The target is an aspartate/glutamate racemase family protein from Alphaproteobacteria.

Target sequence: MNAEARALERGGADLLILATNTMHKLADQMMAGVSVPLLHIADATAAAIRQKGLKNPGLMATAFTMEQAFYTDRLAAAGLCPLVPVAADRAGTHQIIYEELCRDIVNEDSRSRFVAIARRLAERGADCLILGCTEVGMLLDQGNVPVPVFDTTLVHCHAALTAALAG

Starting minibinder sequence: MSYRSVDELARLLRRPRHRKHMKRIVVIAPLNEYDEDFDNFVYFTFYFDDGRLVITRDDVRDLRRQ

Backbone model:
């Protein structure tokens, strides 16, 4: 992991990105002593939110992502106050992702439930919503969420594009 | 396994752009979604060659050839 990052640096990599949120758990270990920058998905997302003057992102993702302090702590270290759904809503979100969306089943009743969860986050003070996995984005977008939406993959790729073209 | 970041970055970079000087981006992706240690991965290298986007896919084992 660290040896491979050093080999990629020696091979001429100018920027590293990790394709999944889960891989970012190991980013610090991977990049120890490596000079080529890693563009962390949580950092890119936090920067985009702050650039719009927002502070209180709601997070909808798998239970793994919503319940890991590592991910929310990284948003907090960037100056944000992340909110996750209450336990019942986290369980409902995870169940729909696992039982329906991972199987490419798009149920309109499930879309309505996701919209309701997003609205409850907004009522609790969320000023934007992070779509923390592809599956959530199958049901939610800017057209049905009452606050600005940040898709982590899109934000990450746009940040990578900007960094790659600077200079 | 689908690599949404790779697909999206490729889509963004294929838009009409005339830059010949782009940093080399490497996207690291797991071979197996169940590999929590990520000991096995593929990597994708994005760069422009003569104004055309090139994307290569390589296995972690290819890094030992350098």
């Amino acid at each position: 992991m660290n040896a491979e990052a050093r080999a990629l640096e020696r091979g001429g990599a100018d920027l590293l990105i990790l394709a999944t949120n889960t891989m970012h758990k190991l980013a610090d270990q991977m990049m120890a002593g490596v000079s080529v920058p890693l563009l962390h998905i949580a950092d890119a997302t936090a920067a985009a939110i702050r650039q719009k003057g927002l502070k209180n992102p709601g997070l909808m993702a798998t239970a793994f992502t919503m319940e890991q302090a590592f991910y929310t702590d990284r948003l907090a270290a960037a100056g944000l106050c992340p909110l996750v759904p209450v336990a019942a809503d986290r369980a409902g979100t995870h169940q729909i992702i696992y039982e329906e969306l991972c199987r490419d089943i798009v149920n309109e009743d499930s879309r309505s439930r996701f919209v309701a969860i997003a609205r409850r986050l907004a009522e609790r003070g969320a000023d934007c919503l992070i779509l923390g996995c592809t599956e959530v984005g199958m049901l939610l977008d800017q057209g049905n969420v009452p606050v600005p939406v940040f898709d982590t993959t899109l934000v990450h790729c746009h940040a990578a594009l900007t960094a790659a073209l600077a200079g | 396994m689908s690599y949404r970041s790779v697909d999206e970055l490729a889509r963004l970079l294929r838009r009409p752009r005339h830059r010949k000087h782009m940093k080399r981006i490497v996207v690291i992706a797991p071979l197996n979604e169940y590999d929590e240690d990520f000991d096995n991965f593929v990597y994708f290298t994005f760069y422009f060659d003569d104004g055309r986007l090139v994307i290569t896919r390589d296995d972690v084992r290819d890094l030992r050839r350098q």

Every structure and every effect on binding described here is computed, not measured.

## Trial 1: K23L

With K23L, the binder is predicted to bind far more weakly than the starting design, which remains the incumbent. Lys23, in a binder loop, lies against target Asp14 and Ala164 and shares a backbone hydrogen bond with the latter. With leucine, the model cannot place the binder reliably, so there are no new contacts to compare. One inference is that a positive side chain suits the acidic Asp14 better than a branched hydrocarbon does.

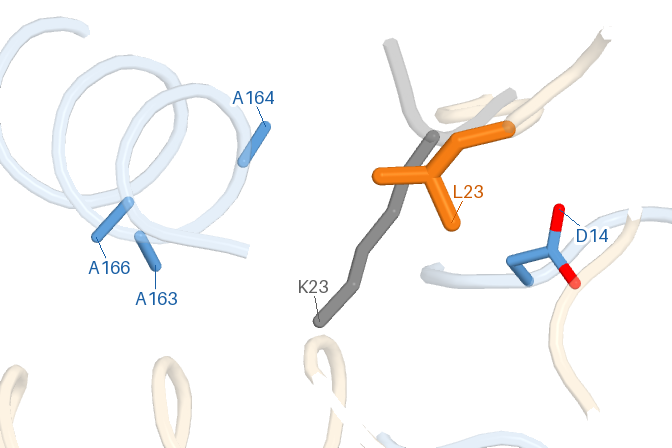
K23L beside target Asp14, Ala163 and Ala164, with the old side chain gray, the new one orange and target residues blue. Each close-up shows one of several predicted models, with close polar atoms joined by dashes; the discussion ignores those that don't recur across predictions.

## Trial 2: S5H/K23R

The calculation favors S5H/K23R, which becomes the incumbent. In the binder's first helix, His5 keeps serine's hydrogen bond to the target's Ala19 backbone, adds one to His156, and nestles among target Ala19, Thr153, His156 and Cys157. Arg23 retains lysine's contacts and adds a hydrogen bond to the target's Ala163 backbone. The histidine ring may fill space that serine leaves empty, but either change could supply the gain.

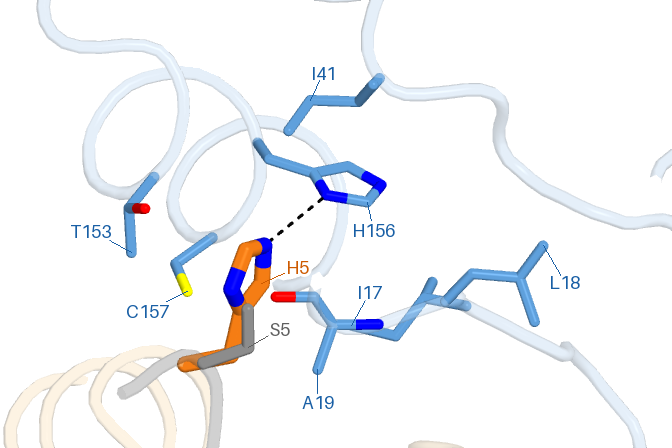
S5H among target Ala19, Thr153, His156 and Cys157.

## Trial 3: R23K/A29V

R23K/A29V is predicted to bind about as tightly as the incumbent and is not kept. Lys23 touches only target Asp14, giving up the bonds to Ala163 and Ala164. On the binder's first strand, Val29 merely grazes target Ala19, much as alanine does. Binder His5 also loses its bond to Ala19, and the contacts do not explain why these losses cost so little.

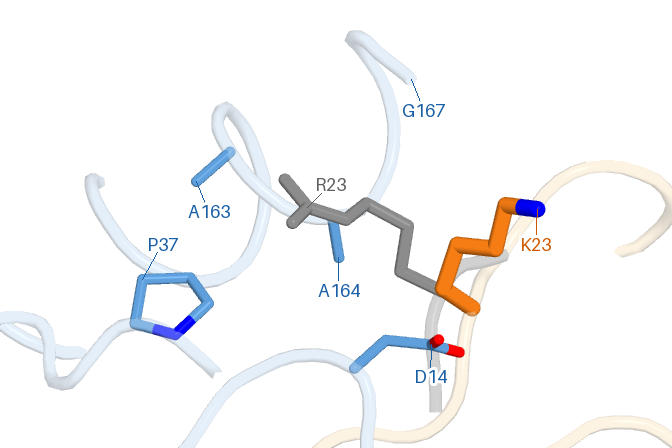
R23K near target Asp14, Ala163 and Ala164.

## Trial 4: R23K/F41L

R23K/F41L leaves predicted binding essentially unchanged, and the incumbent stays. Lys23 lacks arginine's bond to target Ala163. On the binder's second strand, Phe41 touches target Met1 and Glu4, whereas Leu41 touches target Met1 and Met23, a reasonable setting for an aliphatic side chain.

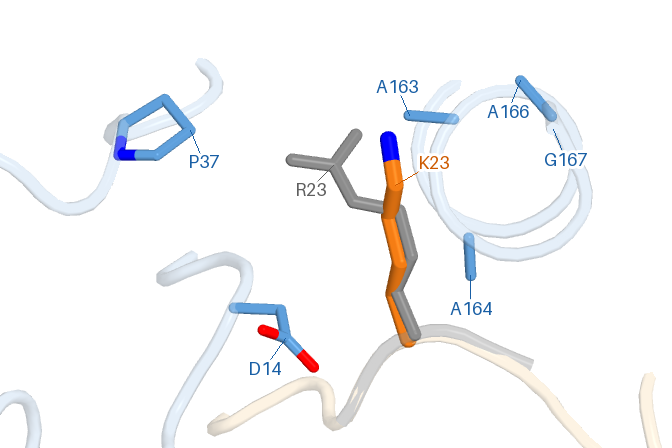
R23K with target Asp14, Ala163, Ala164 and Ala166.

## Trial 5: M1G/F41L/L63V

M1G/F41L/L63V is expected to be a stronger binder, and all three changes carry forward. Binder position 1 has no lasting target contact before or after. Leu41 again trades target Glu4 for Met23, while Val63, in the second helix, keeps leucine's contacts with target Glu4 and Leu8. Binder Tyr43 now reaches Glu4, and binder Gln66 reaches target Gly11. The smaller valine may let its helix settle closer, though no change is isolated.

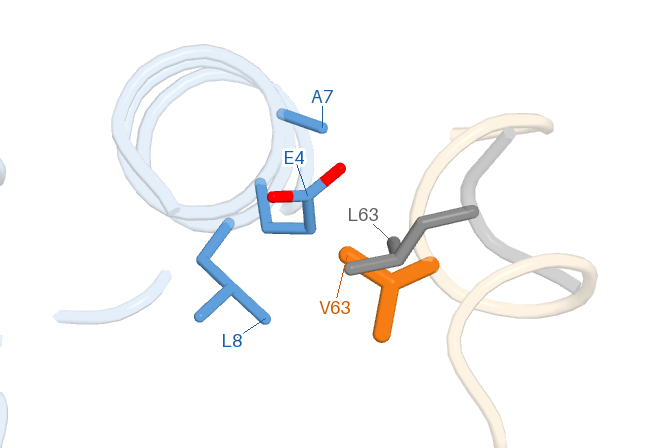
L63V facing target Glu4, Ala7 and Leu8.

## Trial 6: R4K/R19Y

The calculation neither favors nor disfavors R4K/R19Y, so it is set aside. In the first helix, Lys4 preserves arginine's salt bridge to target Asp151 and its contacts with Thr134 and Thr153, losing only the hydrogen bond to Thr153. The binder's loop position 19 makes no consistent contact with either side chain.

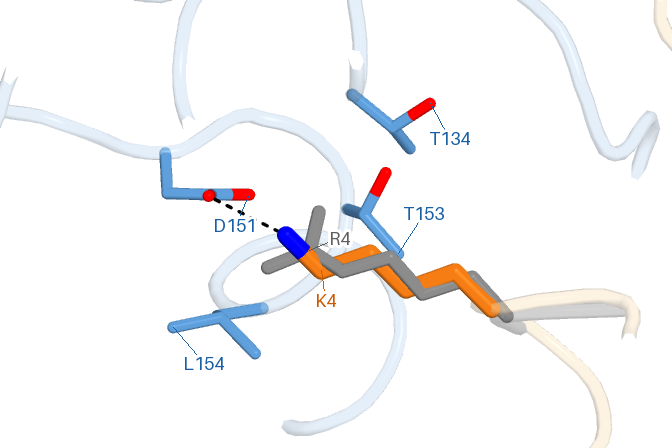
R4K beside target Thr134, Asp151 and Thr153.

## Trial 7: Y43L/Q66E

Y43L/Q66E is predicted to destabilize the complex and is dropped. Tyr43, on the second strand, spans target Glu4 and Leu8, but leucine reaches only Leu8. At the binder's tail, Glu66 loses glutamine's contact with target Gly11. Binder Ile28, Leu41 and Val63 also shed contacts. The broad aromatic ring may support this whole patch, although the new negative charge could also be responsible.

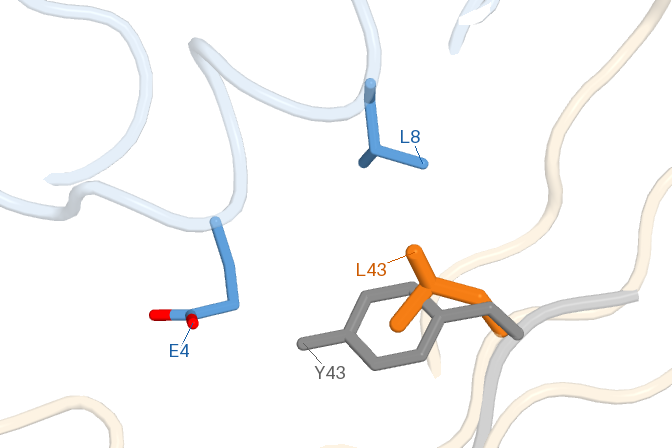
Y43L against target Glu4 and Leu8.

## Trial 8: P16Q

With P16Q the binder is predicted to bind more tightly, giving a new incumbent. Pro16 sits in a loop without a lasting target contact, whereas Gln16 lies against target Leu161 and Leu165. Binder Arg23 gains contact with target Ala166 and regains the Ala163 bond it lost in trial 5, and binder Ile25 reaches target Ala160. Glutamine's methylene groups can cover leucines, and removing proline's backbone constraint may also help the loop fit.

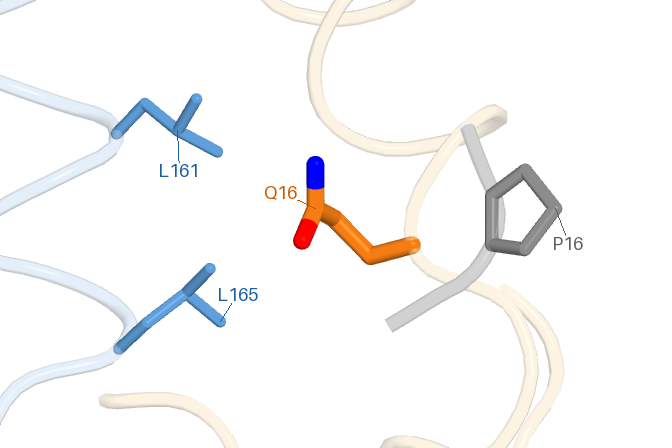
P16Q next to target Leu161 and Leu165.

## Trial 9: E8A

By the model, E8A is about as likely to bind as the incumbent, which stays. Glu8, in the first helix, rests on target Leu154 and Cys157, and alanine keeps only Cys157. Neither glutamate's charge nor its reach appears essential.

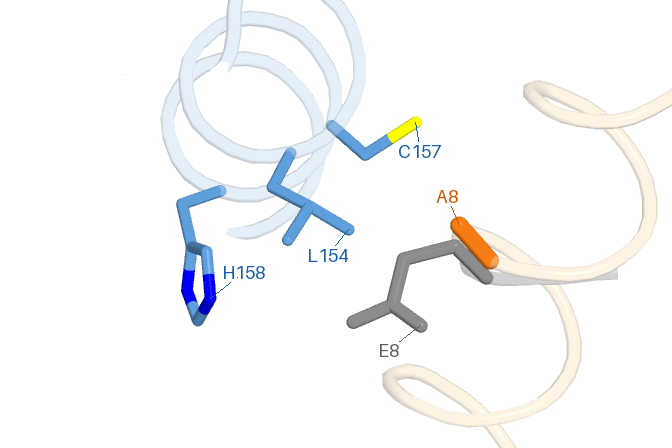
E8A near target Leu154, Cys157 and His158.

## Trial 10: R23K/N32D

R23K/N32D makes no appreciable difference to predicted binding and is not adopted. Lys23 holds on to target Asp14 and Ala164 but loses arginine's links to Ala163 and Ala166. The binder's loop position 32 has no regular target partner as asparagine or aspartate, which may be why the added charge is tolerated.

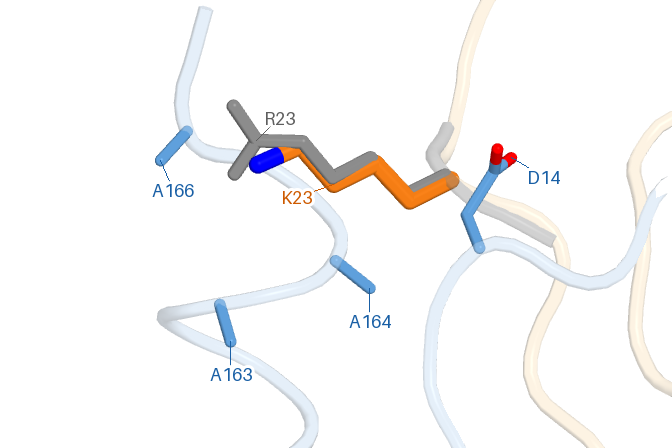
R23K alongside target Asp14, Ala163, Ala164 and Ala166.

## Trial 11: R4D/R23K/E36P

R4D/R23K/E36P is expected to be a comparable binder, leaving the incumbent in place. Asp4 keeps contact with target Thr134 but loses Thr153 and the salt bridge to Asp151. Lys23 behaves as in trial 10, and the binder's loop position 36 has no persistent contact either way. Reversing a charge beside an aspartate would ordinarily be costly, so this salt bridge probably contributes little, unless another change compensates.

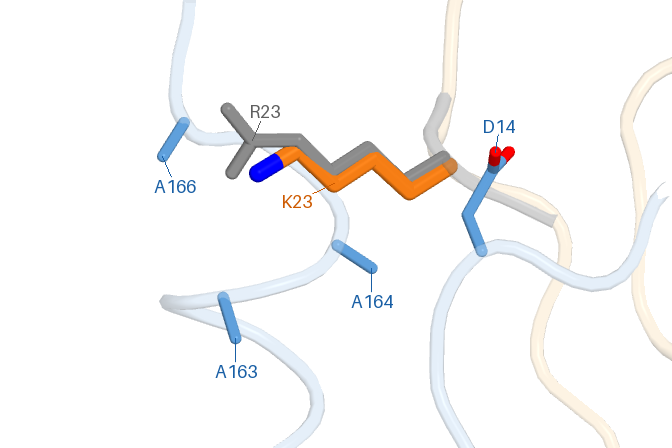
R23K by target Asp14, Ala163, Ala164 and Ala166.

## Trial 12: R23K

R23K alone is predicted to leave the complex about as stable, and Arg23 stays. Lysine again gives up the hydrogen bonds to target Ala163 and Ala166 while keeping Asp14 and Ala164. Arginine's extra bonds therefore seem dispensable. This points toward His5 as the source of the gain in trial 2, though the surrounding design has since changed.

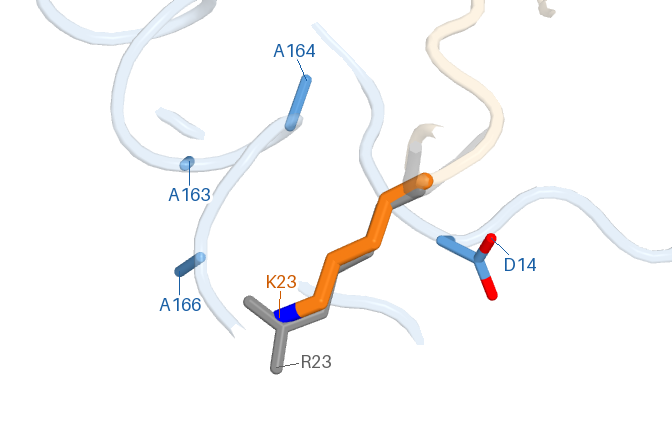
R23K and target Asp14, Ala163, Ala164 and Ala166.

## Trial 13: V60T

The calculation is indifferent to V60T, and the incumbent keeps valine. In the second helix, both side chains rest on target Glu4. Threonine has nearly valine's shape, and a hydroxyl is plausibly acceptable beside a charged neighbor.

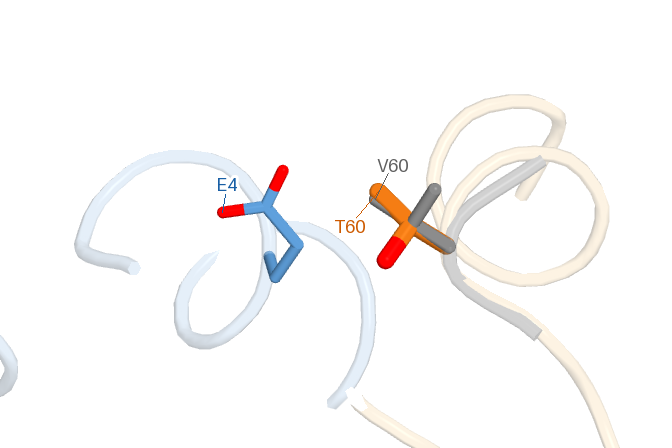
V60T beside target Glu4.

## Trial 14: A29V/V60T

A29V/V60T is predicted to bind much like the incumbent and is not carried forward. Thr60 still touches target Glu4, and Val29 now sits against target Ala19, which alanine only brushes. Binder Leu41 loses target Met1, possibly offsetting that closer fit.

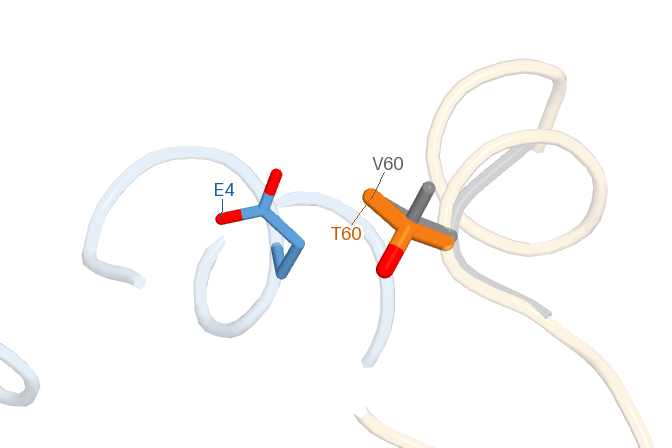
V60T facing target Glu4.

## Trial 15: E8I/L12Q/V27R

E8I/L12Q/V27R is expected to be a weaker binder, so the incumbent stands. Ile8 keeps glutamate's contacts with target Leu154 and Cys157. Further along the first helix, Leu12 covers target Cys157, His158 and Leu161, but glutamine retains only Leu161. On the first strand, Arg27 keeps valine's contact with target Ile17 and adds Ala19, while binder His5 loses its hold on Ala19. Glutamine may cover this largely nonpolar surface poorly, or arginine may crowd His5; the trial cannot separate the changes.

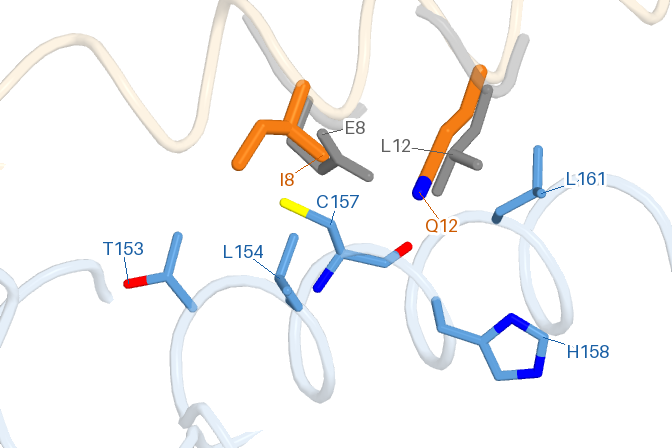
L12Q and E8I along target Leu154, Cys157, His158 and Leu161.

## Trial 16: R23K/V26T

Predicted binding holds level with R23K/V26T, which is not kept. Lys23 once more loses target Ala163 and Ala166. On the first strand, Thr26 gives up valine's contact with target Leu16 but keeps Leu8 and the backbone hydrogen bonds to Leu15 and Ile17. Both side chains branch at the beta carbon and suit strands, which may preserve the pairing.

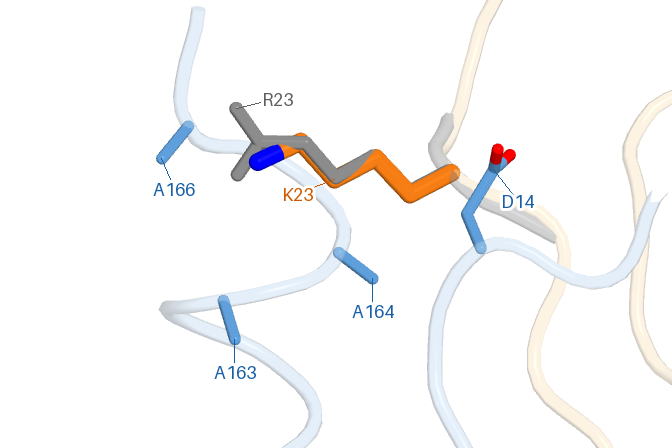
R23K close to target Asp14, Ala163, Ala164 and Ala166.

## The resulting design

The best design is the incumbent from trial 8, carrying M1G/S5H/P16Q/K23R/F41L/L63V. It is predicted to bind far more tightly than the start, and its interface is modelled with confidence.

Final sequence: GSYRHVDELARLLRRQRHRKHMRRIVVIAPLNEYDEDFDNLVYFTFYFDDGRLVITRDDVRDVRRQ

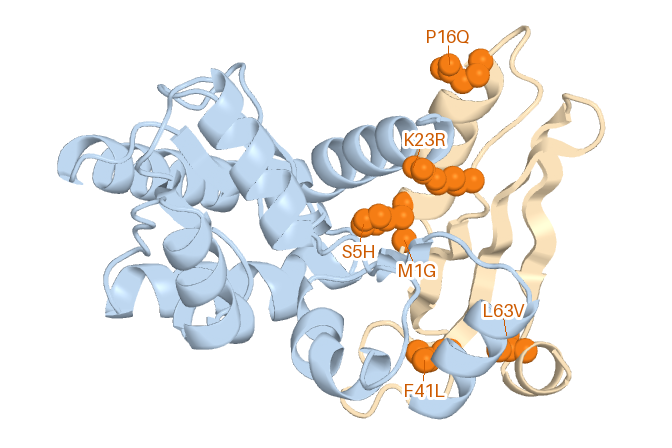
The final complex, with the target pale blue, the binder pale orange and side chains that differ from the start as orange spheres.

## What this target wants

The predictions favor a binder whose residues 24, 26 and 28 pair through their backbones with the target's Asp14 to Ala19 stretch, with side chains covering the helices on either side. Toward the target's last helix, they favor histidine at binder position 5, nonpolar leucine at 12, glutamine over proline at 16, and arginine or lysine at 23. Toward the target's first helix, they favor aromatic Tyr43 with the aliphatic Leu41 and Val63. Among these, only positions 16 and 23 are tested alone.

Binder positions 4 and 8 appear permissive, and 26 and 60 accept valine or threonine. The clearest thing to avoid is leucine at 23. The calculations also disfavor shrinking Tyr43 while making the tail acidic, and a combination that puts a polar residue at 12 and a bulky charged one at 27.